Scientist: How does a small helical protein grip a surface where greasy side chains lie among lysines and arginines? It has to cover the hydrocarbon without stranding the charges. Our target is a putative lipoprotein from Croceibacter, and our binder is a 63-residue minibinder.

Target: MLRTYIKTILIVLGFGLSSCNSQTTEVITVVNEEEFNTLLANNSNAQLIDVRTVNEFNNGFINNAENIVYDINFKNKLEALDKTKPVMVYCKSGGRSAKASKILEAEGFKIVYDLDGGYDNYRKKAQ

Starting binder: DDDDDDDRELKQQFRQQIQQQLQQNPNQQQQQMLQMILRLLNQVDDDDDDAFFIIFMAYLALQ

Folding the sequences together gives this model.
Amino acid sequence: MLRTYIKTILIVLGFGLSSCNSQTTEVITVVNEEEFNTLLANNSNAQLIDVRTVNEFNNGFINNAENIVYDINFKNKLEALDKTKPVMVYCKSGGRSAKASKILEAEGFKIVYDLDGGYDNYRKKAQ
Amino acid sequence: DDDDDDDRELKQQFRQQIQQQLQQNPNQQQQQMLQMILRLLNQVDDDDDDAFFIIFMAYLALQ
């Protein structure tokens, strides 16, 4: 009897989540370098983070970026950021920033912009 | 081939973090959770970054 109710509750929760249309808009948006620059120019409250290593950051970064390394402590370092303001995230080529974006979403950030192709593509376009 | 070095280092840091937490005499419930995470990590191929990330996200959610 209790086991039957537990199974029914799990099925309803899973089905309800899949069918719910009242969910919020997409949190994570992958953007190209032109969109990224436009967003930076138009959103003075945006929080630009570079999730690359300290060494990578020291060798060049997007102007005004804060280095928050994608490492075992990444989640804890997000406490300094404002979850109600946009976060703009990038790494070297997109792998780390995609994972960081998922962590940002799970931590309750509302708007995340992920730079497609990372700093490597951004730097090539600036040339 | 994107960011291979960061995944390897994150995996190493994660294992080290779990081992350090186990050495700090956690309560029985935490000890069982940390040991389960290590068993899952040992069952996943070292180059399966997607499986690793699922385990890592589960760990973060349990904190």
């Amino acid at each position: 009897m209790l086991r039957t109710y537990i199974k029914t509750i799990l099925i309803v929760l899973g089905f309800g989540l899949s069918s719910c249309n009242s969910q919020t808009t997409e949190v994570i948006t992958v953007v190209n370098e032109e969109e990224f620059n436009t967003l930076l120019a138009n959103n003075s409250n945006a929080q630009l983070i570079d999730v690359r290593t300290v060494n990578e950051f020291n060798n060049g970064f997007i102007n005004n970026a804060e280095n928050i390394v994608y490492d075992i402590n990444f989640k804890n370092k997000l406490e300094a950021l404002d979850k109600t303001k946009p976060v703009m995230v990038y790494c070297k080529s997109g792998g780390r920033s995609a994972k960081a974006s998922k962590i940002l979403e799970a931590e309750g950030f509302k708007i995340v912009y992920d730079l497609d192709g990372g700093y490597d593509n951004y730097r090539k376009k600036a040339q | 081939d994107d960011d291979d070095d960061d995944d390897r280092e994150l995996k190493q840091q994660f294992r080290q973090q779990i081992q350090q937490q186990l050495q700090q005499n956690p309560n029985q419930q935490q000890q069982q959770m940390l040991q389960m995470i290590l068993r899952l990590l040992n069952q996943v191929d070292d180059d399966d970054d997607d499986a690793f990330f699922i385990i890592f996200m589960a760990y973060l959610a349990l904190q």

Colleague: All the structures and binding outcomes here are computed rather than measured. Mutations are always in the binder, and each trial is compared with the reference, the best design so far.

Scientist: Take Asp2Asn + Gln13Asn + Phe53Ser + Gln63Trp. Asp2 hydrogen-bonds to target Ser93, Gly94 and Gly95, and Gln13 to the target Ile72 backbone. Phe53, in helix 3, rests against target Lys99, Lys102 and Ile103, while Gln63 grazes target Lys75. Does this variant bind better?

Colleague: No, it is predicted to be far worse, with no reliable bound arrangement. Serine cannot cover what a phenyl ring covers, though any of the four mutations could contribute.

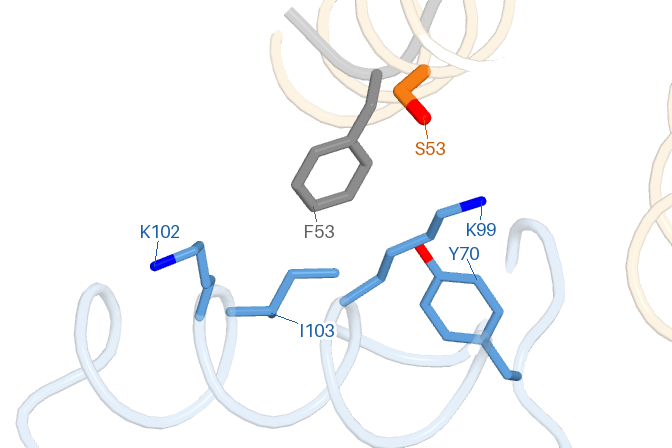
Phe53Ser beside target Tyr70, Lys99, Lys102 and Ile103, with the old side chain gray, the new one orange and target residues blue. These views use one predicted model apiece and draw its polar contacts as dashes; the text counts only contacts that most of the models share.

Scientist: In Pro26Gly + Asn27Gln + Ile54Lys + Met57Leu, only Met57 starts with a steady partner, target Ile103. Could these boost affinity?

Colleague: No, they likely reduce it in the prediction. Leu57 still meets target Ile103, but the binder shifts, bringing its Asp2 near target Glu56. Repulsion between those acids may contribute.

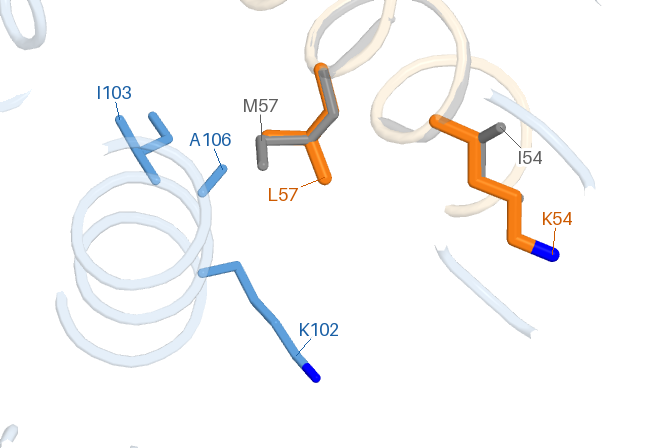
Met57Leu and Ile54Lys near target Lys102, Ile103 and Ala106, with the old binder overlaid on the new pose.

Scientist: Gln17Ala + Phe53Lys changes a helix 1 contact with target Ile72 and the ring beside the target lysines. Is binding preserved?

Colleague: No, predicted binding is greatly reduced, and no convincing complex emerges. Lys53 would put positive charge beside target Lys99 and Lys102, a plausible penalty.

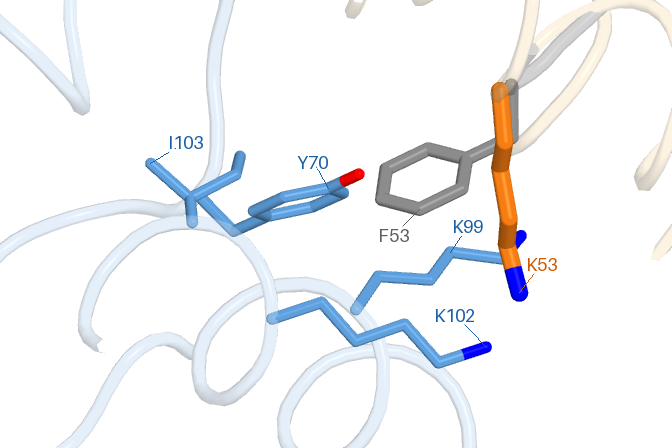
Phe53Lys overlaid on the earlier pose, beside target Lys99, Lys102 and Ile103.

Scientist: Asp46Glu + Tyr59Trp alters a loop residue and a helix 3 residue, neither in steady contact. Should it bind worse than the reference?

Colleague: No, it is expected to bind better and becomes the reference. The binder shifts, and Trp59 lies against target Ile72 while Glu46 has no lasting partner. The larger ring probably reaches hydrophobic surface that tyrosine misses.

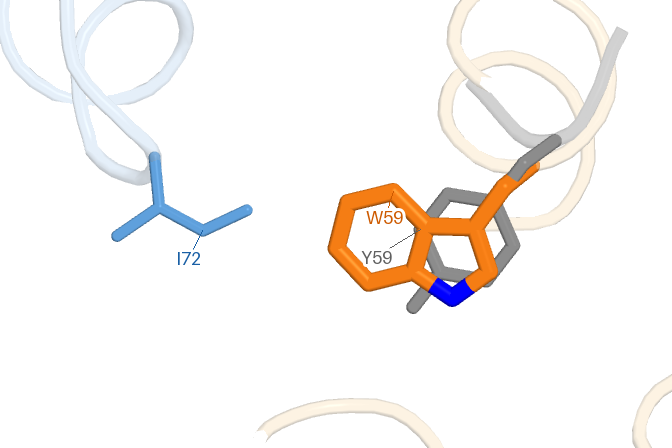
Tyr59Trp beside target Ile72, with the old binder overlaid on the new pose.

Scientist: Asp1 has no regular partner, while Phe56 in helix 3 leans on target Ile72. Does Asp1Ser + Phe56Arg leave binding intact?

Colleague: No, it severely impairs modelled binding, leaving the binder's placement uncertain. Arginine's charged tip is presumably a poor neighbor for isoleucine.

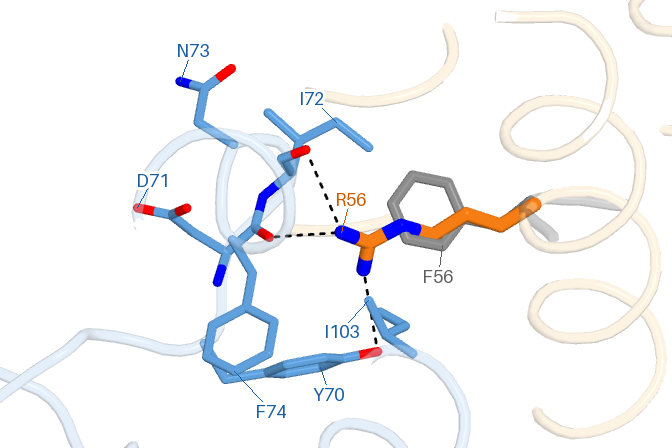
Phe56Arg near target Tyr70, Asp71, Ile72 and Ile103.

Scientist: Consider Asp2Thr + Asp6Val + Phe14Met + Asp49Ser. Asp2 now lacks a steady contact, and Asp6 forms a salt bridge with target Arg96 but sits near target Glu56. Phe14 rests on target Ile72, and Asp49 brushes target Lys99. Variant and reference bind about equally: true or false?

Colleague: False; the variant is predicted to bind better and becomes the reference. In a shifted pose, Val6 meets target Tyr70 and Ser49 hydrogen-bonds to target Lys99. Thr2 and Met14 touch only lightly, and binder Phe56 loosens from target Ile72. Trading an acid near another acid for a hydrophobic contact may help, though no mutation is isolated.

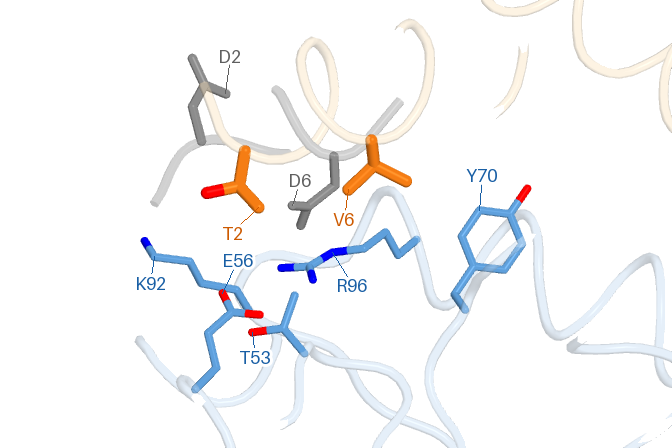
Asp6Val and Asp2Thr near target Glu56, Tyr70, Lys92 and Arg96.

Scientist: Phe53Tyr + Phe56Tyr adds two hydroxyls. Phe53 retains its original partners, while Phe56 skims target Tyr70, Asp71, Ile72 and Ile103. Does it bind better?

Colleague: No, it is computed to be far worse, without a dependable pose. One or both hydroxyls may lose water without finding a hydrogen bond in return.

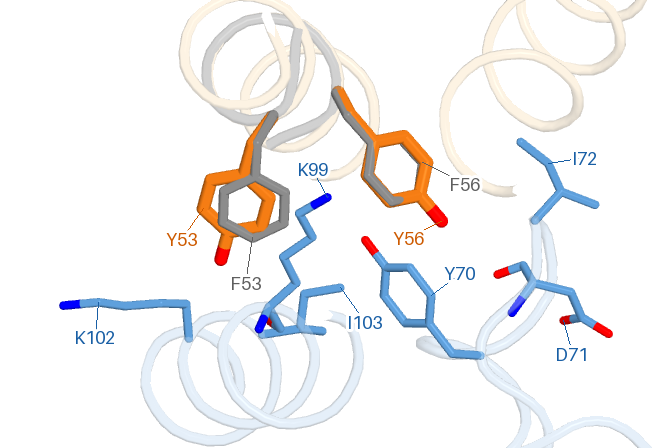
Phe53Tyr and Phe56Tyr overlaid on the earlier pose, near target Tyr70, Ile72, Lys99 and Ile103.

Scientist: In helix 1, Asp3 forms a salt bridge with target Arg96, and Gln13 lies against target Ile72. Could Asp3Lys + Gln13Arg boost affinity?

Colleague: No, predicted affinity falls sharply. Arg13 keeps that contact, but Lys3 only grazes target Ser93 and Gly95. Reversing a charge beside the target's arginine is the likelier cause.

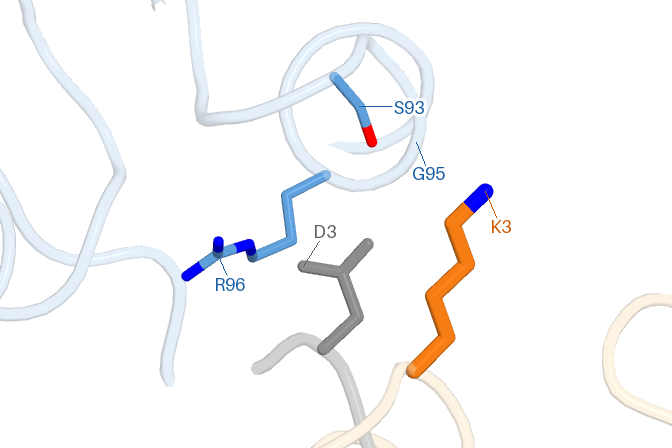
Asp3Lys near target Ser93, Gly95 and Arg96.

Scientist: Asp3Thr + Leu10Phe + Gln13Val + Leu60Gln changes those positions and two leucines. Binder Leu10 covers target Tyr70, Asp71 and Ile72. Leu60, in helix 3, contacts target Lys75 and Ile103, with a backbone hydrogen bond to that lysine. Is binding preserved?

Colleague: No, it is reduced in the prediction. The binder moves, with Phe10 and Val13 keeping their predecessors' partners. Thr3 loses the salt bridge, and Gln60 loses the hydrogen bond and target Ile103. Those losses could explain the decline.

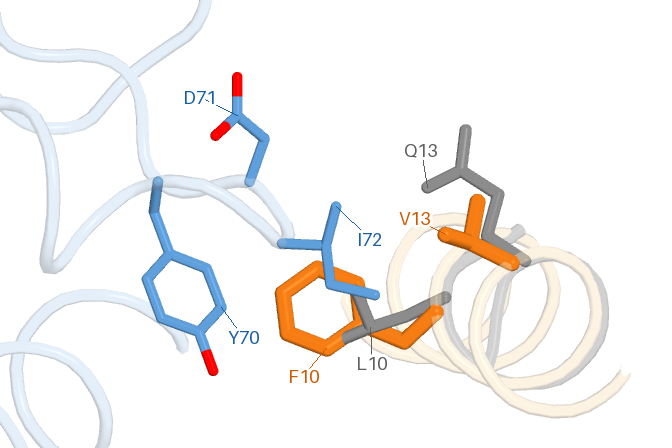
Leu10Phe and Gln13Val beside target Tyr70, Asp71 and Ile72, with the old binder overlaid on the new pose.

Scientist: Gln17 now just brushes target Ile72, while Leu60 spans target Lys75 and Ile103. Should Gln17Asn + Leu60Arg bind worse than the reference?

Colleague: Yes, it is expected to be far worse, with no well-defined complex. Arg60 would replace hydrocarbon with positive charge beside a target lysine, probably a poor exchange.

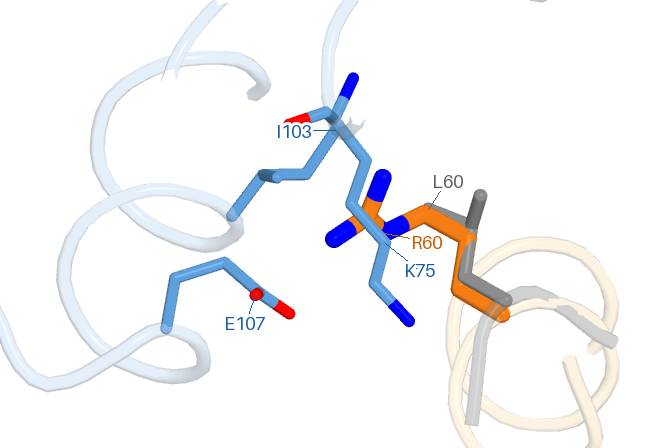
Leu60Arg overlaid on the earlier pose, near target Lys75, Ile103 and Glu107.

Scientist: Val6 sits against target Tyr70, and Phe53 against target Lys99, Lys102 and Ile103. Does Val6Gln + Phe53Met leave binding intact?

Colleague: No, modelled binding suffers badly. Gln6 meets target Arg96 instead of the tyrosine, and Met53 loses target Lys102. A flexible hydrophobic chain may not substitute for a broad ring, although losing Val6 could matter too.

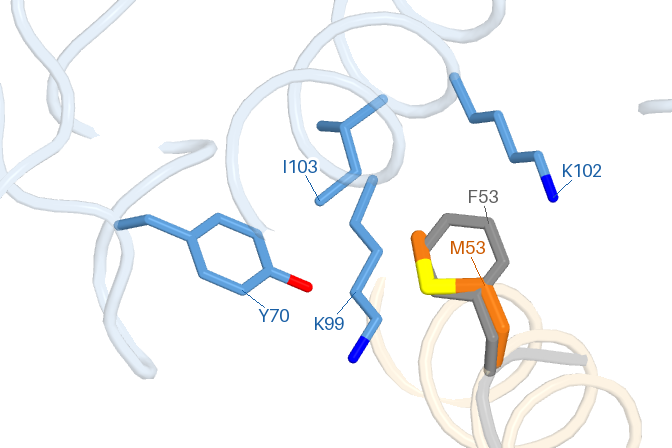
Phe53Met near target Lys99, Lys102 and Ile103, with the old binder overlaid on the new pose.

Scientist: Phe53Glu + Leu60Pro replaces two residues touching target Ile103 and nearby lysines. It binds about as well as the reference: true or false?

Colleague: False; it is predicted to be far worse, and no trustworthy pose appears. Glutamate gives up the aromatic surface, and proline may distort helix 3.

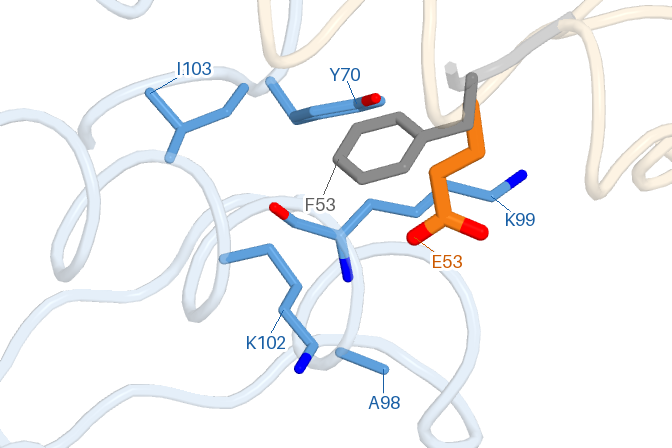
Phe53Glu overlaid on the earlier pose, near target Tyr70, Lys99, Lys102 and Ile103.

Scientist: Neither Met33 in helix 2 nor Ala58 in helix 3 consistently touches the target. Is binding better with Met33Gln + Ala58Met?

Colleague: Yes, it is computed to be better, and both mutations carry forward. Gln33 has no steady partner, and Met58 merely grazes target Leu13. These contacts do not really explain the gain.

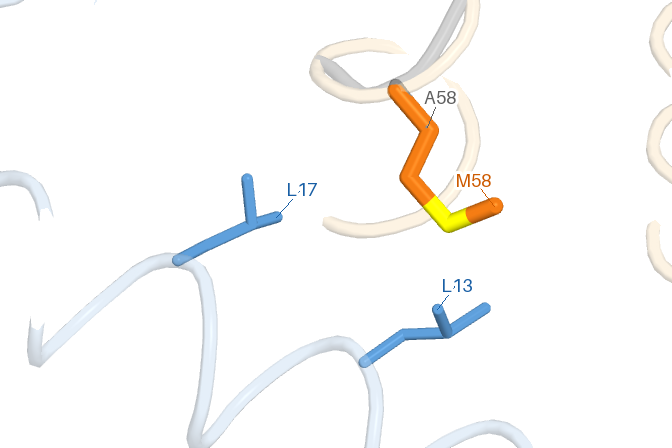
Ala58Met near target Leu13 and Leu17, with the old binder overlaid on the new pose.

Scientist: Ser49 hydrogen-bonds to target Lys99, Phe53 and Leu60 cover target Ile103 and the lysines, and Gln63 skims target Lys75. Could Ser49Gln + Phe53Asp + Leu60Gln + Gln63Asp boost affinity?

Colleague: No, expected affinity drops steeply. Asp53 gains a salt bridge to target Lys99, and Gln60 hydrogen-bonds to the backbone of target Ile72 and Lys75. But Gln49 disengages, position 53 loses target Lys102 and Ile103, and the shifted binder's helix 1 loses contacts at Asp3, Val6 and Leu10. The new polar bonds apparently cannot repay those losses.

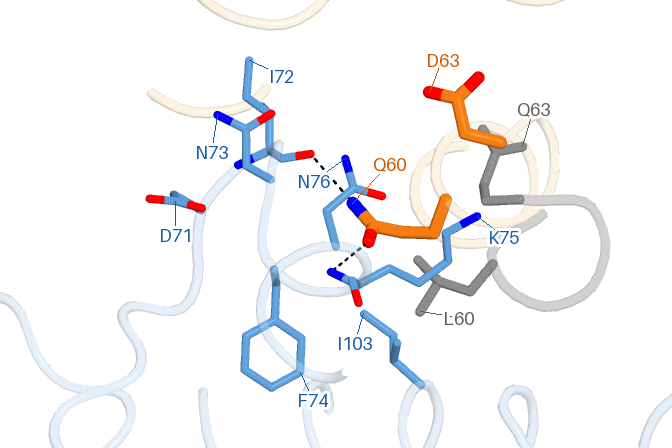
Leu60Gln and Gln63Asp near target Ile72, Lys75, Asn76 and Ile103.

Scientist: Gln43 in helix 2 lightly touches target Leu2, and Phe53 has its usual partners. Is binding preserved with Gln43Tyr + Phe53His?

Colleague: No, predicted binding is much reduced. Tyr43 has no lasting contact. His53 hydrogen-bonds to target Tyr70 and the target Lys99 backbone and keeps target Ile103, but loses target Lys102. A smaller, polar ring seems less suited to this surface.

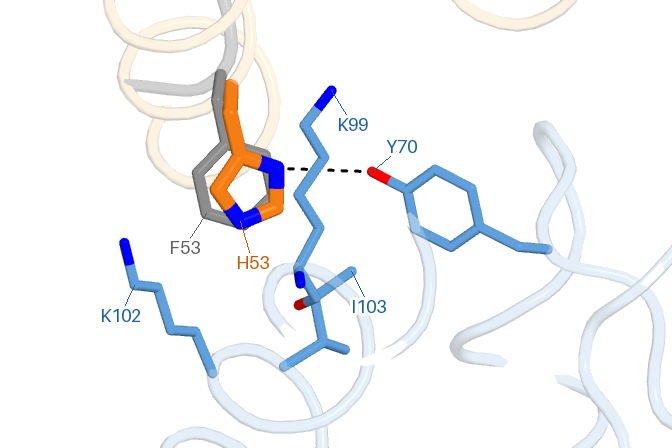
Phe53His beside target Tyr70, Lys99, Lys102 and Ile103.

Scientist: Gln17Tyr + Met58Ile + Gln63Phe changes only glancing contacts: Gln17 with target Ile72 and Asn73, Met58 with target Leu13, and Gln63 with target Lys75. Should it bind worse than the reference?

Colleague: Yes, far worse in the model. Tyr17 only brushes target Ile72, while Ile58 and Phe63 find no steady partners. The binder shifts, gaining contacts at its Gln13 and Phe56 but losing Asp3's salt bridge to target Arg96, which may be part of the cost.

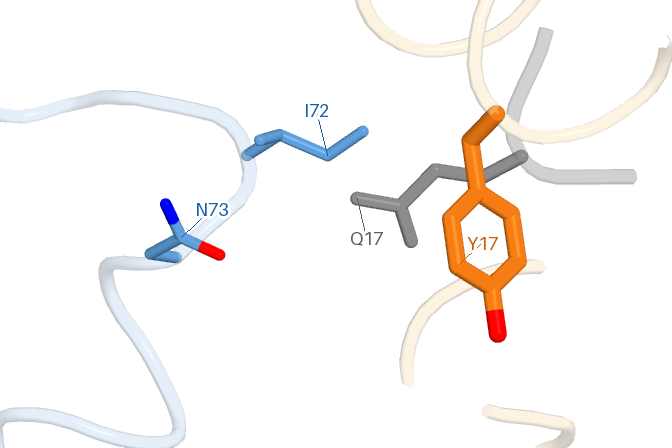
Gln17Tyr near target Ile72 and Asn73.

Scientist: Asp4Ala + Gln12Arg + Gln31Arg changes residues in helices 1 and 2 with no consistent target contact. Does it leave binding intact?

Colleague: Yes, and it improves predicted binding, so it becomes the reference. The new residues have no steady partners either, so contacts leave the gain unexplained.

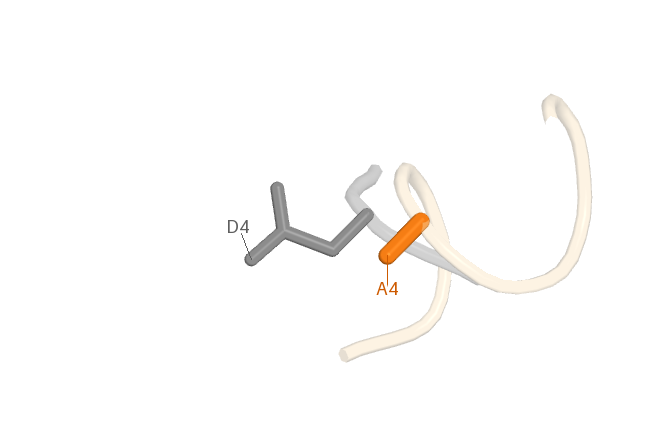
Asp4Ala, with no target residue close enough to be drawn.

Scientist: Which design is best overall?

Colleague: That one, which is predicted to bind far better than the start and has a confidently modelled interface. It carries Asp2Thr + Asp4Ala + Asp6Val + Gln12Arg + Phe14Met + Gln31Arg + Met33Gln + Asp46Glu + Asp49Ser + Ala58Met + Tyr59Trp.

Final binder: DTDADVDRELKRQMRQQIQQQLQQNPNQQQRQQLQMILRLLNQVDEDDSDAFFIIFMMWLALQ

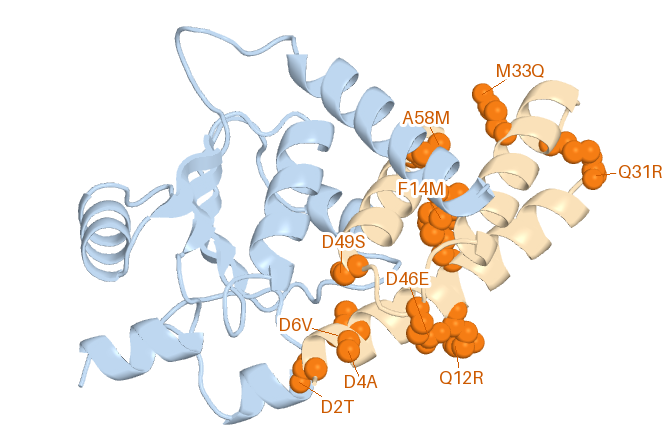
The whole final complex, with the target pale blue, the binder pale orange and side chains that differ from the start as orange spheres.

Scientist: So what does this target want from a binder?

Colleague: The predictions favor a hydrophobic center with polar partners around it. In helix 3, binder Phe53, Met57 and Leu60 cover target Ile103, with Phe53 and Leu60 also lying against target lysines. Every variant replacing Phe53 or Leu60 fares worse, though always alongside other mutations. Binder Leu10, Gln13 and the large ring of Trp59 meet target Ile72, and the small, nonpolar Val6 meets target Tyr70.

Around that center, binder Asp3 pairs with target Arg96, while binder Asp7 and Ser49 engage target Lys99. The final model also pairs binder Asp45 and Asp48 with target Arg3 and Lys7, and binder Ile55 with target Leu10, although no trial mutates those positions.

The predictions argue against positive charge at binder positions 3, 53, 56 and 60, against polar replacements for the central hydrophobic residues, and against proline in helix 3. They favor keeping phenylalanine at 53 and leucine at 60, and meeting the target's positive charges with acids at the rim.